# A nanobody against a Cellulomonas marina sensory transduction regulator

The surface covered by this nanobody centred on a helix and a neighbouring beta strand of its target, a sensory transduction regulator from Cellulomonas marina. CDR1 and CDR2 lay against the helix, while CDR3 paired with the strand through backbone hydrogen bonds. Every structure here was predicted, and every binding outcome was computed from those structures rather than measured.

Target sequence: MARISTVSAEDVARSSDAVARSFVEESPAGWVSAELVYLELGKTGEMRAFTTGPDGRTVRVKMPMSTVDAFDSLRAAMFRPGEGAWFTATCRISAERRVSFNFDFDSEPAFSSEISLGHVLEEMQTYPRDDAHTPVWLADRLVAAREWEQRV

Starting nanobody: QVQLVESGGGLVQPGGSLRLSCAASGFTYPFYVMGWYRQAPGKQRELVARFFSGGSTEYADSVKGRFTISGDNAKNTVYLQMNSLKPEDTAVYYCNAYELNFDGNATLVIYWGQGTQVTVSS

Computed backbone of the complex, before any changes:
């Protein structure tokens, strides 16, 4: 299938199932839908989880550690040599048992704190990208990170 | 609009056989993964079998050697042949399907059917 990359279908299926299942099993009950946001760059990550009840009220909840681990595994499973890994995943779980994911490979992840240049280097070491798959914001950060590394 | 339609459930005696079918419609591309899960009363939903678009399969240990998943990619249909059925196999069986699209940012959508009851009882 031309749209399917070289990633392992087995690993993607297992990891995506684990994200949804662990959240359903380990989060507080009583919601009808949920939105999970996971950001990673290098060895730093940020996660946000929200549940919406039958009355339409949305609350922020803690993402279970098992769900965080599953997102990390899913990121590794979706890595493509030369094309990198996604920076931001959004998982939506609905009452109709529909689960959907959106994976952003190119946009700068919206971390709440400034990302260190060391984390940018770590990202490229772990999940390398060729020039064609390196967005401008990341290329600029890499220039700054390599200059920083040379001065130390 | 994606729809998954299960069929083939029912009541069967221990040692008997059933064949479940799940037909998917509304997809633009062949499925990445289709599978069967089951949920017994008071228990969590559990994986039974997966059929991958490349032809490989995966089974829960509890059904290996008794159940066989197969698929027809041209029809977007998956089958579960269940032999040597036991009372412990009694559950609602759900079909699911994974749609993975790499056009632009990647999206993965997991669809579920409504379920079909399988009851193994003397």
């Amino acid at each position: 299938m031309a749209r399917i990359s070289t990633v392992s279908a087995e690993d993607v299926a297992r990891s995506s199932d684990a994200v949804a299942r662990s959240f359903v099993e380990e989060s507080p009950a009583g919601w009808v839908s949920a939105e999970l946001v996971y950001l990673e760059l290098g060895k730093t990550g940020e996660m946000r989880a929200f549940t919406t009840g039958p009355d339409g009220r949305t609350v922020r909840v803690k993402m279970p550690m098992s769900t965080v681990d599953a997102f990390d595994s899913l990121r590794a499973a979706m890595f493509r040599p030369g094309e990198g890994a996604w920076f931001t995943a959004t998982c939506r779980i609905s009452a109709e048992r529909r689960v959907s994911f959106n994976f952003d490979f190119d946009s700068e992840p919206a971390f709440s704190s400034e990302i260190s240049l060391g984390h940018v280097l770590e990202e490229m070491q772990t999940y390398p990208r060729d020039d064609a798959h390196t967005p401008v914001w990341l290329a600029d950060r890499l220039v700054a990170a390599r200059e920083w590394e040379q001065r130390v | 609009q994606v729809q998954l339609v299960e069929s083939g459930g029912g009541l069967v005696q221990p040692g008997g056989s059933l064949r479940l079918s799940c037909a998917a419609s509304g997809f633009t591309y062949p499925f990445y993964v289709m599978g069967w899960y089951r949920q017994a009363p008071g228990k969590q939903r559990e994986l039974v079998a997966r059929f991958f678009s490349g032809g490989s399969t995966e089974y829960a240990d509890s059904v290996k050697g008794r159940f066989t998943i197969s698929g027809d990619n041209a029809k977007n249909t998956v089958y579960l042949q269940m032999n040597s059925l036991k009372p412990e196999d009694t559950a609602v069986y759900y079909c699911n399907a994974y749609e993975l699209n790499f056009d632009g940012n990647a999206t993965l959508v997991i669809y579920w059917g409504q379920g079909t009851q399988v009851t193994v009882s003397s």

Residues are numbered sequentially along each chain, not by an antibody scheme. Each mutant was made from, and compared with, the best design so far, called the working design.

## Leu100 to Phe

The binder's Leu100, in CDR3, rested against target Ile4. With Phe in its place, the mutant was predicted to perform about like the starting design, and the edit was not kept. The ring touched target Val12 instead, while binder Tyr32 lost that same residue, suggesting that hydrophobic contact had merely been redistributed.

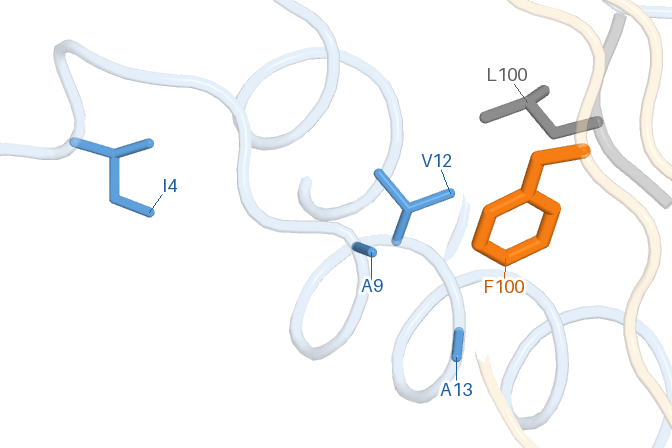
Leu100 to Phe near target Ile4 and Val12, with the old side chain gray, the new one orange and target residues blue. Dashes in these pictures mark polar contacts in a single prediction; the text goes by what most predictions agree on, which may be fewer bonds.

## Phe102 to Trp

The binder's Phe102, in CDR3, packed against target Met78. Changing it to Trp strengthened predicted binding, and this mutant became the working design. The indole kept Met78 and also reached target Val7, Arg80 and Phe105, probably filling a largely hydrophobic site that the smaller ring had only partly occupied.

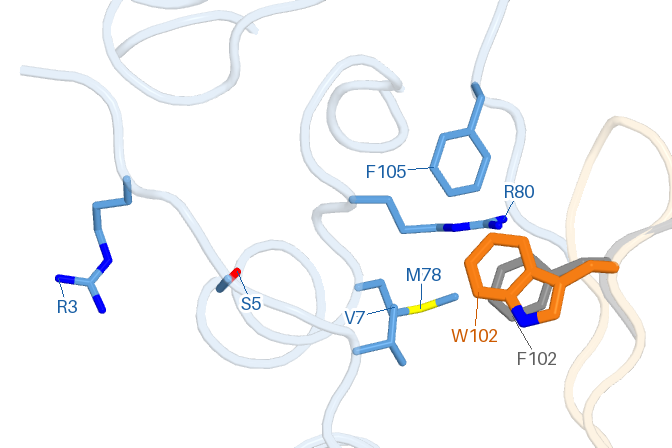
Phe102 to Trp among target Val7, Met78, Arg80 and Phe105.

## Val109 to Thr

The binder's Val109 lay against Arg98 and Ser100 on the target strand. Predicted binding after the change to Thr was weaker, so Val stayed. Thr only grazed target Val99 and Ser100, and binder Trp102 lost target Val7. Since Thr resembles Val in shape, trading a methyl for a hydroxyl likely cost useful nonpolar packing.

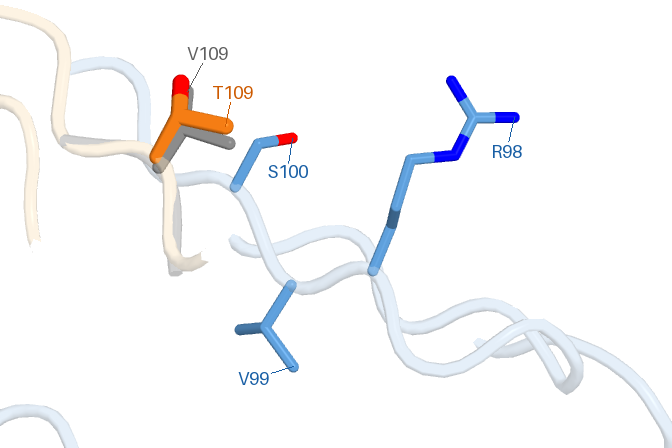
Val109 to Thr beside target Arg98, Val99 and Ser100.

## Ala106 to Pro

The binder's Ala106, in CDR3, packed against target Phe103 and shared a backbone hydrogen bond with it. Carrying Pro here, the binder formed a weaker modelled interaction than the working design, and the edit was set aside. Pro kept both contacts and added target Phe105, so the contacts did not explain the decline.

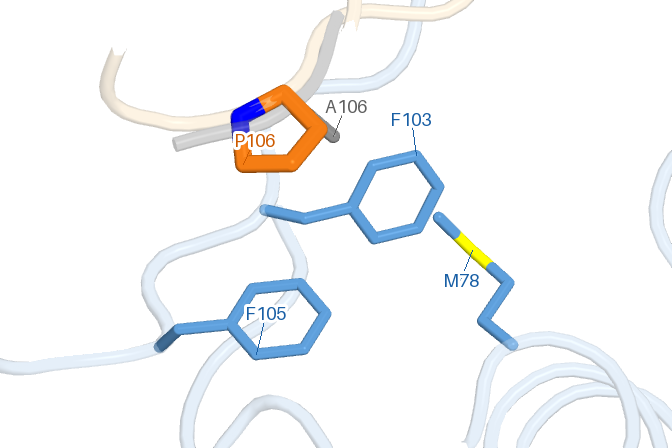
Ala106 to Pro near target Met78, Phe103 and Phe105.

## Ala106 to Tyr

The same Ala106, still against target Phe103, was next changed to Tyr. In silico, this lowered affinity sharply, and the mutant was discarded. Tyr kept the Phe103 contacts and reached target Arg3 and Phe105, but binder Trp102 lost target Phe105, and binder Asn105 lost target Phe103 and Asp104. The large ring seemed to gain its contacts by displacing its neighbours.

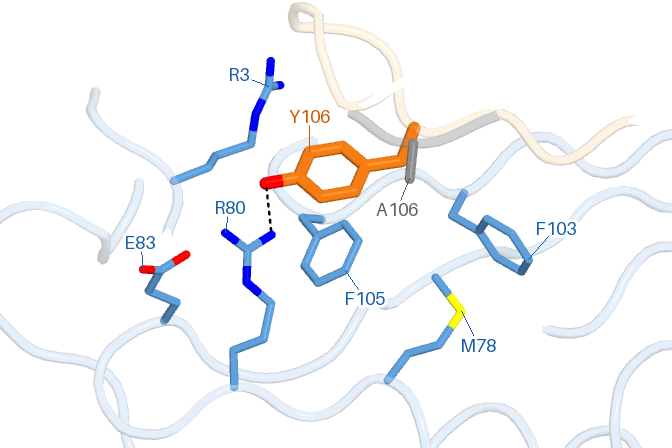
Ala106 to Tyr among target Arg3, Met78, Phe103 and Phe105.

## Leu108 to Phe and Ile110 to Leu

The binder's Leu108 and Ile110 paired with target Phe101 and Val99, respectively, through both backbone hydrogen bonds and packing. For the change to Phe108 and Leu110, the model expected binding to fall, and neither was kept. The nanobody took a different pose, with Phe108 against target Met47 and Met65, and Leu110 against target Gly45 and Met47. One or both side chains may have fitted the original strand pairing poorly.

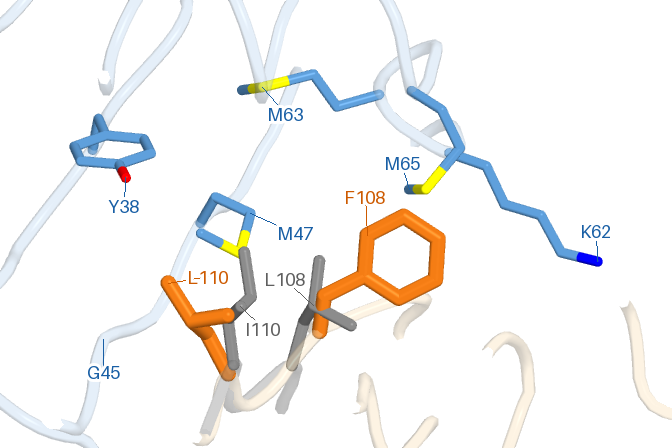
Leu108 to Phe and Ile110 to Leu near target Gly45, Met47 and Met65, with the old binder laid onto the new pose.

## Tyr32 to Arg and Phe52 to Trp

On the target helix, binder Tyr32 in CDR1 covered Ala9 and Val12, while binder Phe52 in CDR2 covered Ala9 and Glu10. With Arg32 and Trp52, the mutant was predicted to underperform the working design by a wide margin and was dropped. Arg32 retained only Ala9 and Trp52 only Glu10, and binder Arg50 lost target Ala13. Poorer coverage of the helix's small nonpolar residues was a likely cause, though neither edit was tested alone.

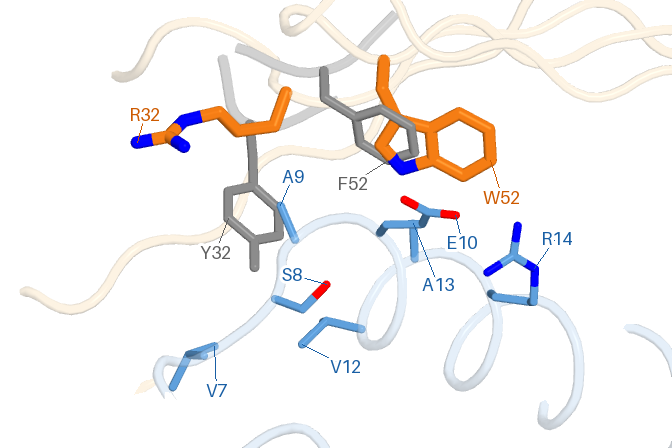
Tyr32 to Arg and Phe52 to Trp along target Ala9, Glu10, Val12 and Ala13.

## Tyr32 to Phe and Tyr98 to Phe

The binder's Tyr32 touched target Ala9 and Val12, and its Tyr98, in CDR3, touched target Ala13. Changing both to Phe strengthened computed binding, and the pair entered the working design. Both rings kept their partners, while binder Leu108 gained target Ser16 and binder Arg50 lost Ala13. Removing hydroxyls may have made the rings easier to bury against this nonpolar patch, but the two contributions could not be separated.

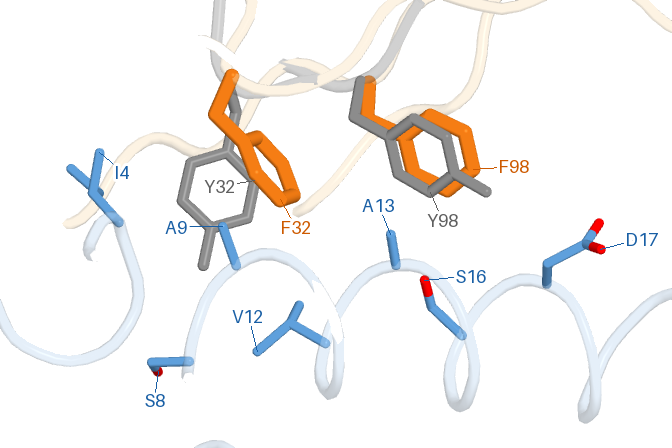
Tyr32 to Phe and Tyr98 to Phe near target Ala9, Val12, Ala13 and Ser16.

## Ile110 to Ser

The binder's Ile110 packed against target Val99 and paired with its backbone. Modelled binding after the change to Ser was much weaker, so Ile remained. Ser kept the pairing and added a hydrogen bond to that backbone, but the packing vanished. Binder Tyr37 also lost target Asp17, and binder Phe98 lost target Ala13. An extra hydrogen bond apparently could not replace a well-fitted hydrophobic side chain.

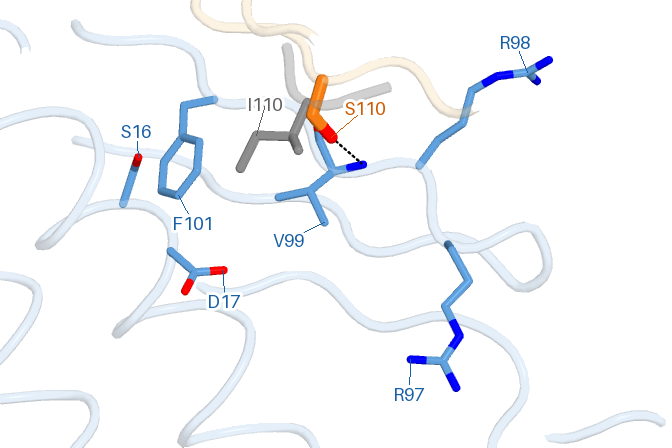
Ile110 to Ser near target Ser16, Asp17 and Val99.

## Phe52 to Tyr and Ala106 to Pro

The binder's Phe52 lay on target Ala9 and Glu10, and its Ala106 on target Phe103. Carrying Tyr52 and Pro106, the binder formed a stronger predicted interaction and became the working design. Tyr52 extended to target Ala13, Pro106 again added target Phe105, and binder Phe98 gained target Asp17. Because Pro106 alone had fared worse earlier, better helix coverage by Tyr52 was a plausible explanation. However, Tyr52 was never isolated, and Pro106 may have behaved differently in the updated design.

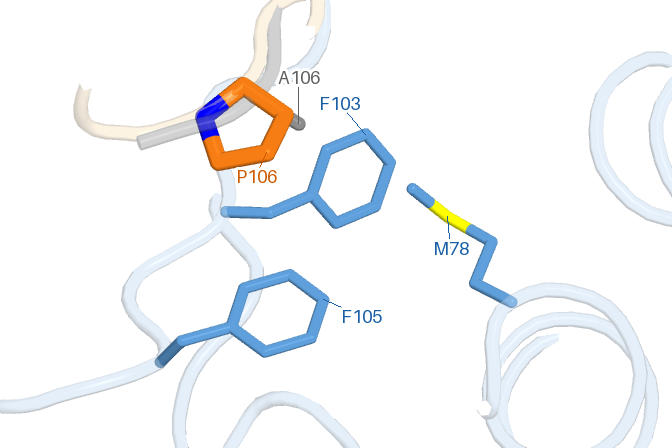
Ala106 to Pro, one of this mutant's edits, near target Met78, Phe103 and Phe105.

## Ser56 to Pro and Asn105 to Phe

The binder's Ser56, in CDR2, hydrogen-bonded to target Glu10, and its Asn105, in CDR3, touched target Asp104. In silico, changing them to Pro and Phe greatly lowered affinity, and both were rejected. The pose shifted, neither new residue held a consistent target contact, and binder Tyr52 lost Ala13. Both edits removed a polar side chain beside an acidic partner, which may have unsettled the interface.

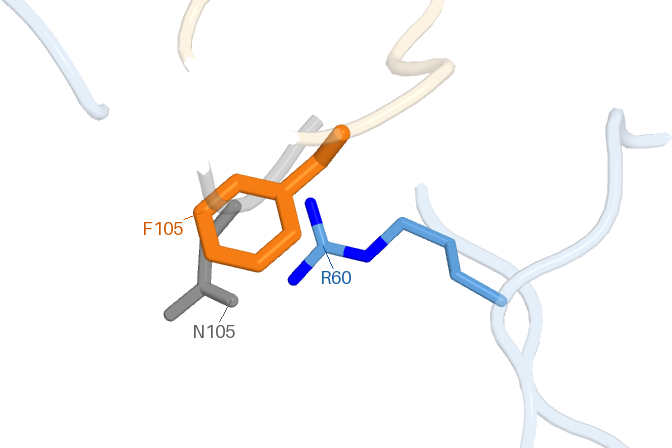
Asn105 to Phe with target Arg60 shown and the old binder laid onto the new pose.

## Trp102 to Tyr and Thr107 to Asp

The binder's Trp102 by now touched target Arg3, Val7, Met78, Arg80 and Phe105, whereas its Thr107 only brushed target Phe101, Asn102 and Phe103. For Tyr102 with Asp107, the model expected binding to fall steeply, and the working design stood. Tyr102 touched only target Ala2 and Ile4, while Asp107 hydrogen-bonded to target Asn102. Vacating the indole's site probably mattered, consistent with the earlier Phe comparison, though Asp107 may also have contributed.

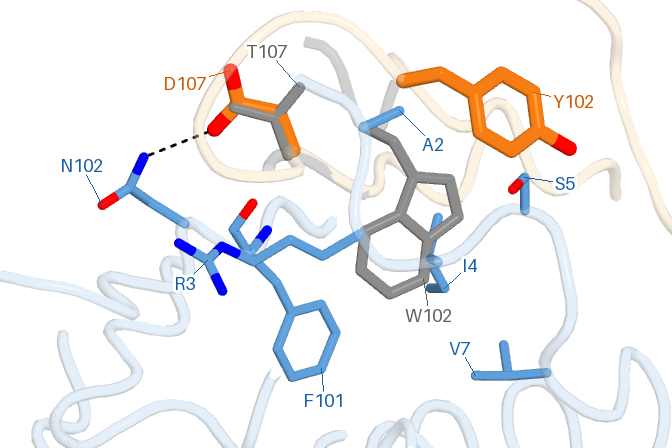
Trp102 to Tyr and Thr107 to Asp near target Ala2, Ile4, Val7 and Asn102.

## Thr107 to His and Ile110 to Val

The binder's Thr107 made only glancing contact with the target strand, while its Ile110 sat against target Val99. With His107 and Val110, the mutant was predicted to underperform the working design and was not kept. His107 hydrogen-bonded to target Asn102 and the Phe101 backbone, and Val110 retained the Val99 contacts, but binder Phe98 lost Asp17. The shorter Val may have packed less fully, although the contacts gave no clear explanation.

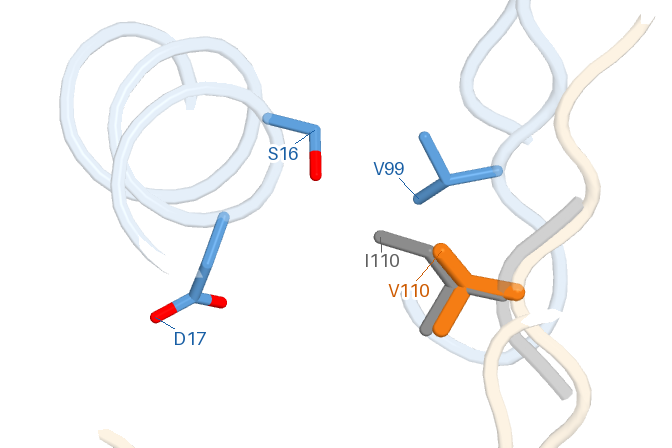
Ile110 to Val near target Ser16, Asp17 and Val99.

## Asn105 to Gln and Pro106 to Leu

The binder's Asn105 touched target Asp104, and its Pro106 packed against target Phe103 and Phe105. Lengthening them to Gln and Leu weakened predicted binding, so both were left out. Leu106 added target Ile4 and Met78, but Gln105 only skimmed the strand. On the helix, binder Tyr52 lost Ala13 and binder Phe98 lost Asp17. The extra bulk may have nudged the nanobody out of its close fit.

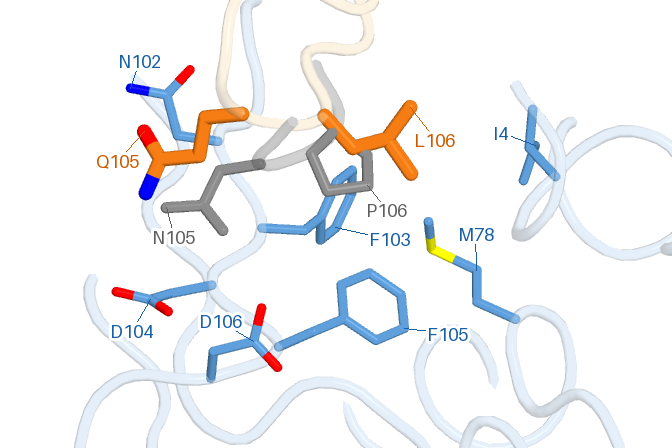
Asn105 to Gln and Pro106 to Leu near target Ile4, Met78, Phe103, Asp104 and Phe105.

## Pro106 to Ala and Ile110 to Tyr

The binder's Pro106 touched target Phe103 and Phe105, and its Ile110 touched target Val99. Computed binding after the change to Ala106 and Tyr110 was far weaker, and the pair was dropped. Ala106 gave up Phe105. Tyr110 kept Val99, reached target Phe101 and hydrogen-bonded to target Ser16 and Asp17, yet binder Tyr52 and Phe98 again lost helix contacts. Since Ala106 had served in earlier working designs, crowding by Tyr110 was the likelier cause.

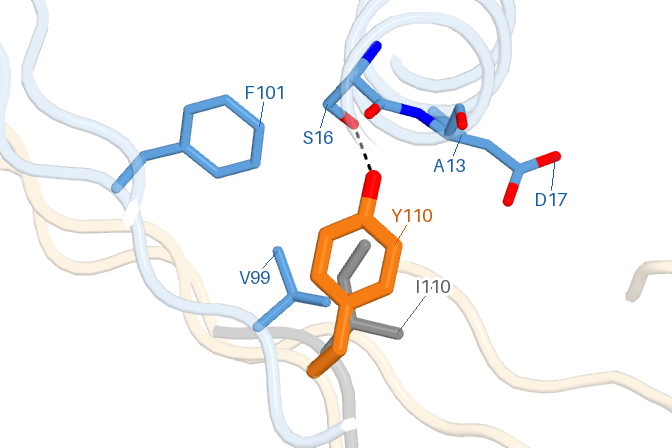
Ile110 to Tyr among target Ser16, Asp17, Val99 and Phe101.

## Thr107 to Ser and Ile110 to Ser

The binder's Thr107 lightly touched the target strand, and its Ile110 packed against Val99. Carrying Ser at both positions, the binder formed a much weaker modelled interaction, and the working design was retained. Ser107 made the same faint contacts, while Ser110 kept the backbone pairing without the packing. Binder Tyr111 gained target Arg98, but Tyr52 and Phe98 lost helix contacts. Ser110 alone had already caused a large predicted drop, so it probably explained much of this one.

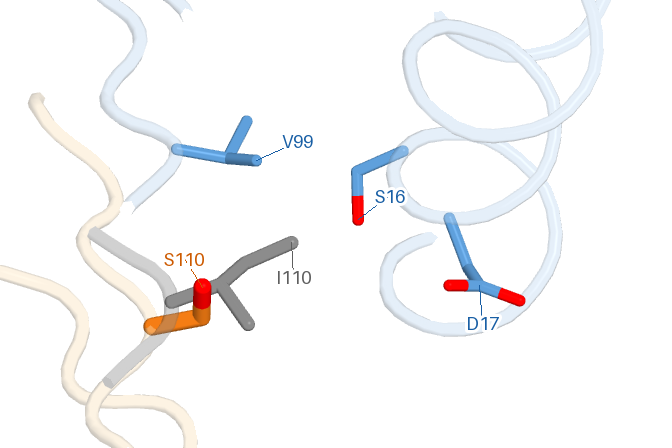
Ile110 to Ser near target Ser16, Asp17 and Val99.

## The resulting design

The best design carried Tyr32 to Phe, Phe52 to Tyr, Tyr98 to Phe, Phe102 to Trp and Ala106 to Pro. It was predicted to bind far better than the starting nanobody, with a confidently modelled interface.

Final nanobody: QVQLVESGGGLVQPGGSLRLSCAASGFTYPFFVMGWYRQAPGKQRELVARFYSGGSTEYADSVKGRFTISGDNAKNTVYLQMNSLKPEDTAVYYCNAFELNWDGNPTLVIYWGQGTQVTVSS

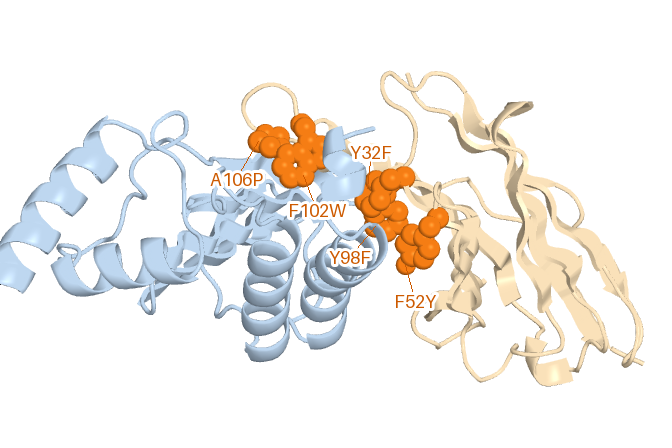
The whole final complex, with the target pale blue, the binder pale orange and the side chains that differ from the start as orange spheres.

## What this target wants from a binder

The predictions favored aromatic cover over the target helix at Ala9, Val12 and Ala13, supplied by binder Phe32, Tyr52 and Phe98. Polar partners bordered this patch: binder Ser56 met target Glu10, binder Glu58 met target Arg14, and binder Arg50 and Tyr37 met target Asp17. Their individual contributions were not tested.

Along the target strand, the predictions favored backbone pairing from binder positions 106, 108 and 110, backed by nonpolar side chains: compact Pro or Ala at 106, Leu at 108, Val at 109 and Ile at 110. Trp at binder position 102, against target Val7, Met78, Arg80 and Phe105, gave the only predicted gain traceable to a single edit.

The predictions argued against Thr at 109, Ser at 110 and Tyr at 106 and, less directly, against Tyr at 110 or Arg32 combined with Trp52. Added contacts or hydrogen bonds were generally not favored when existing packing was lost with them.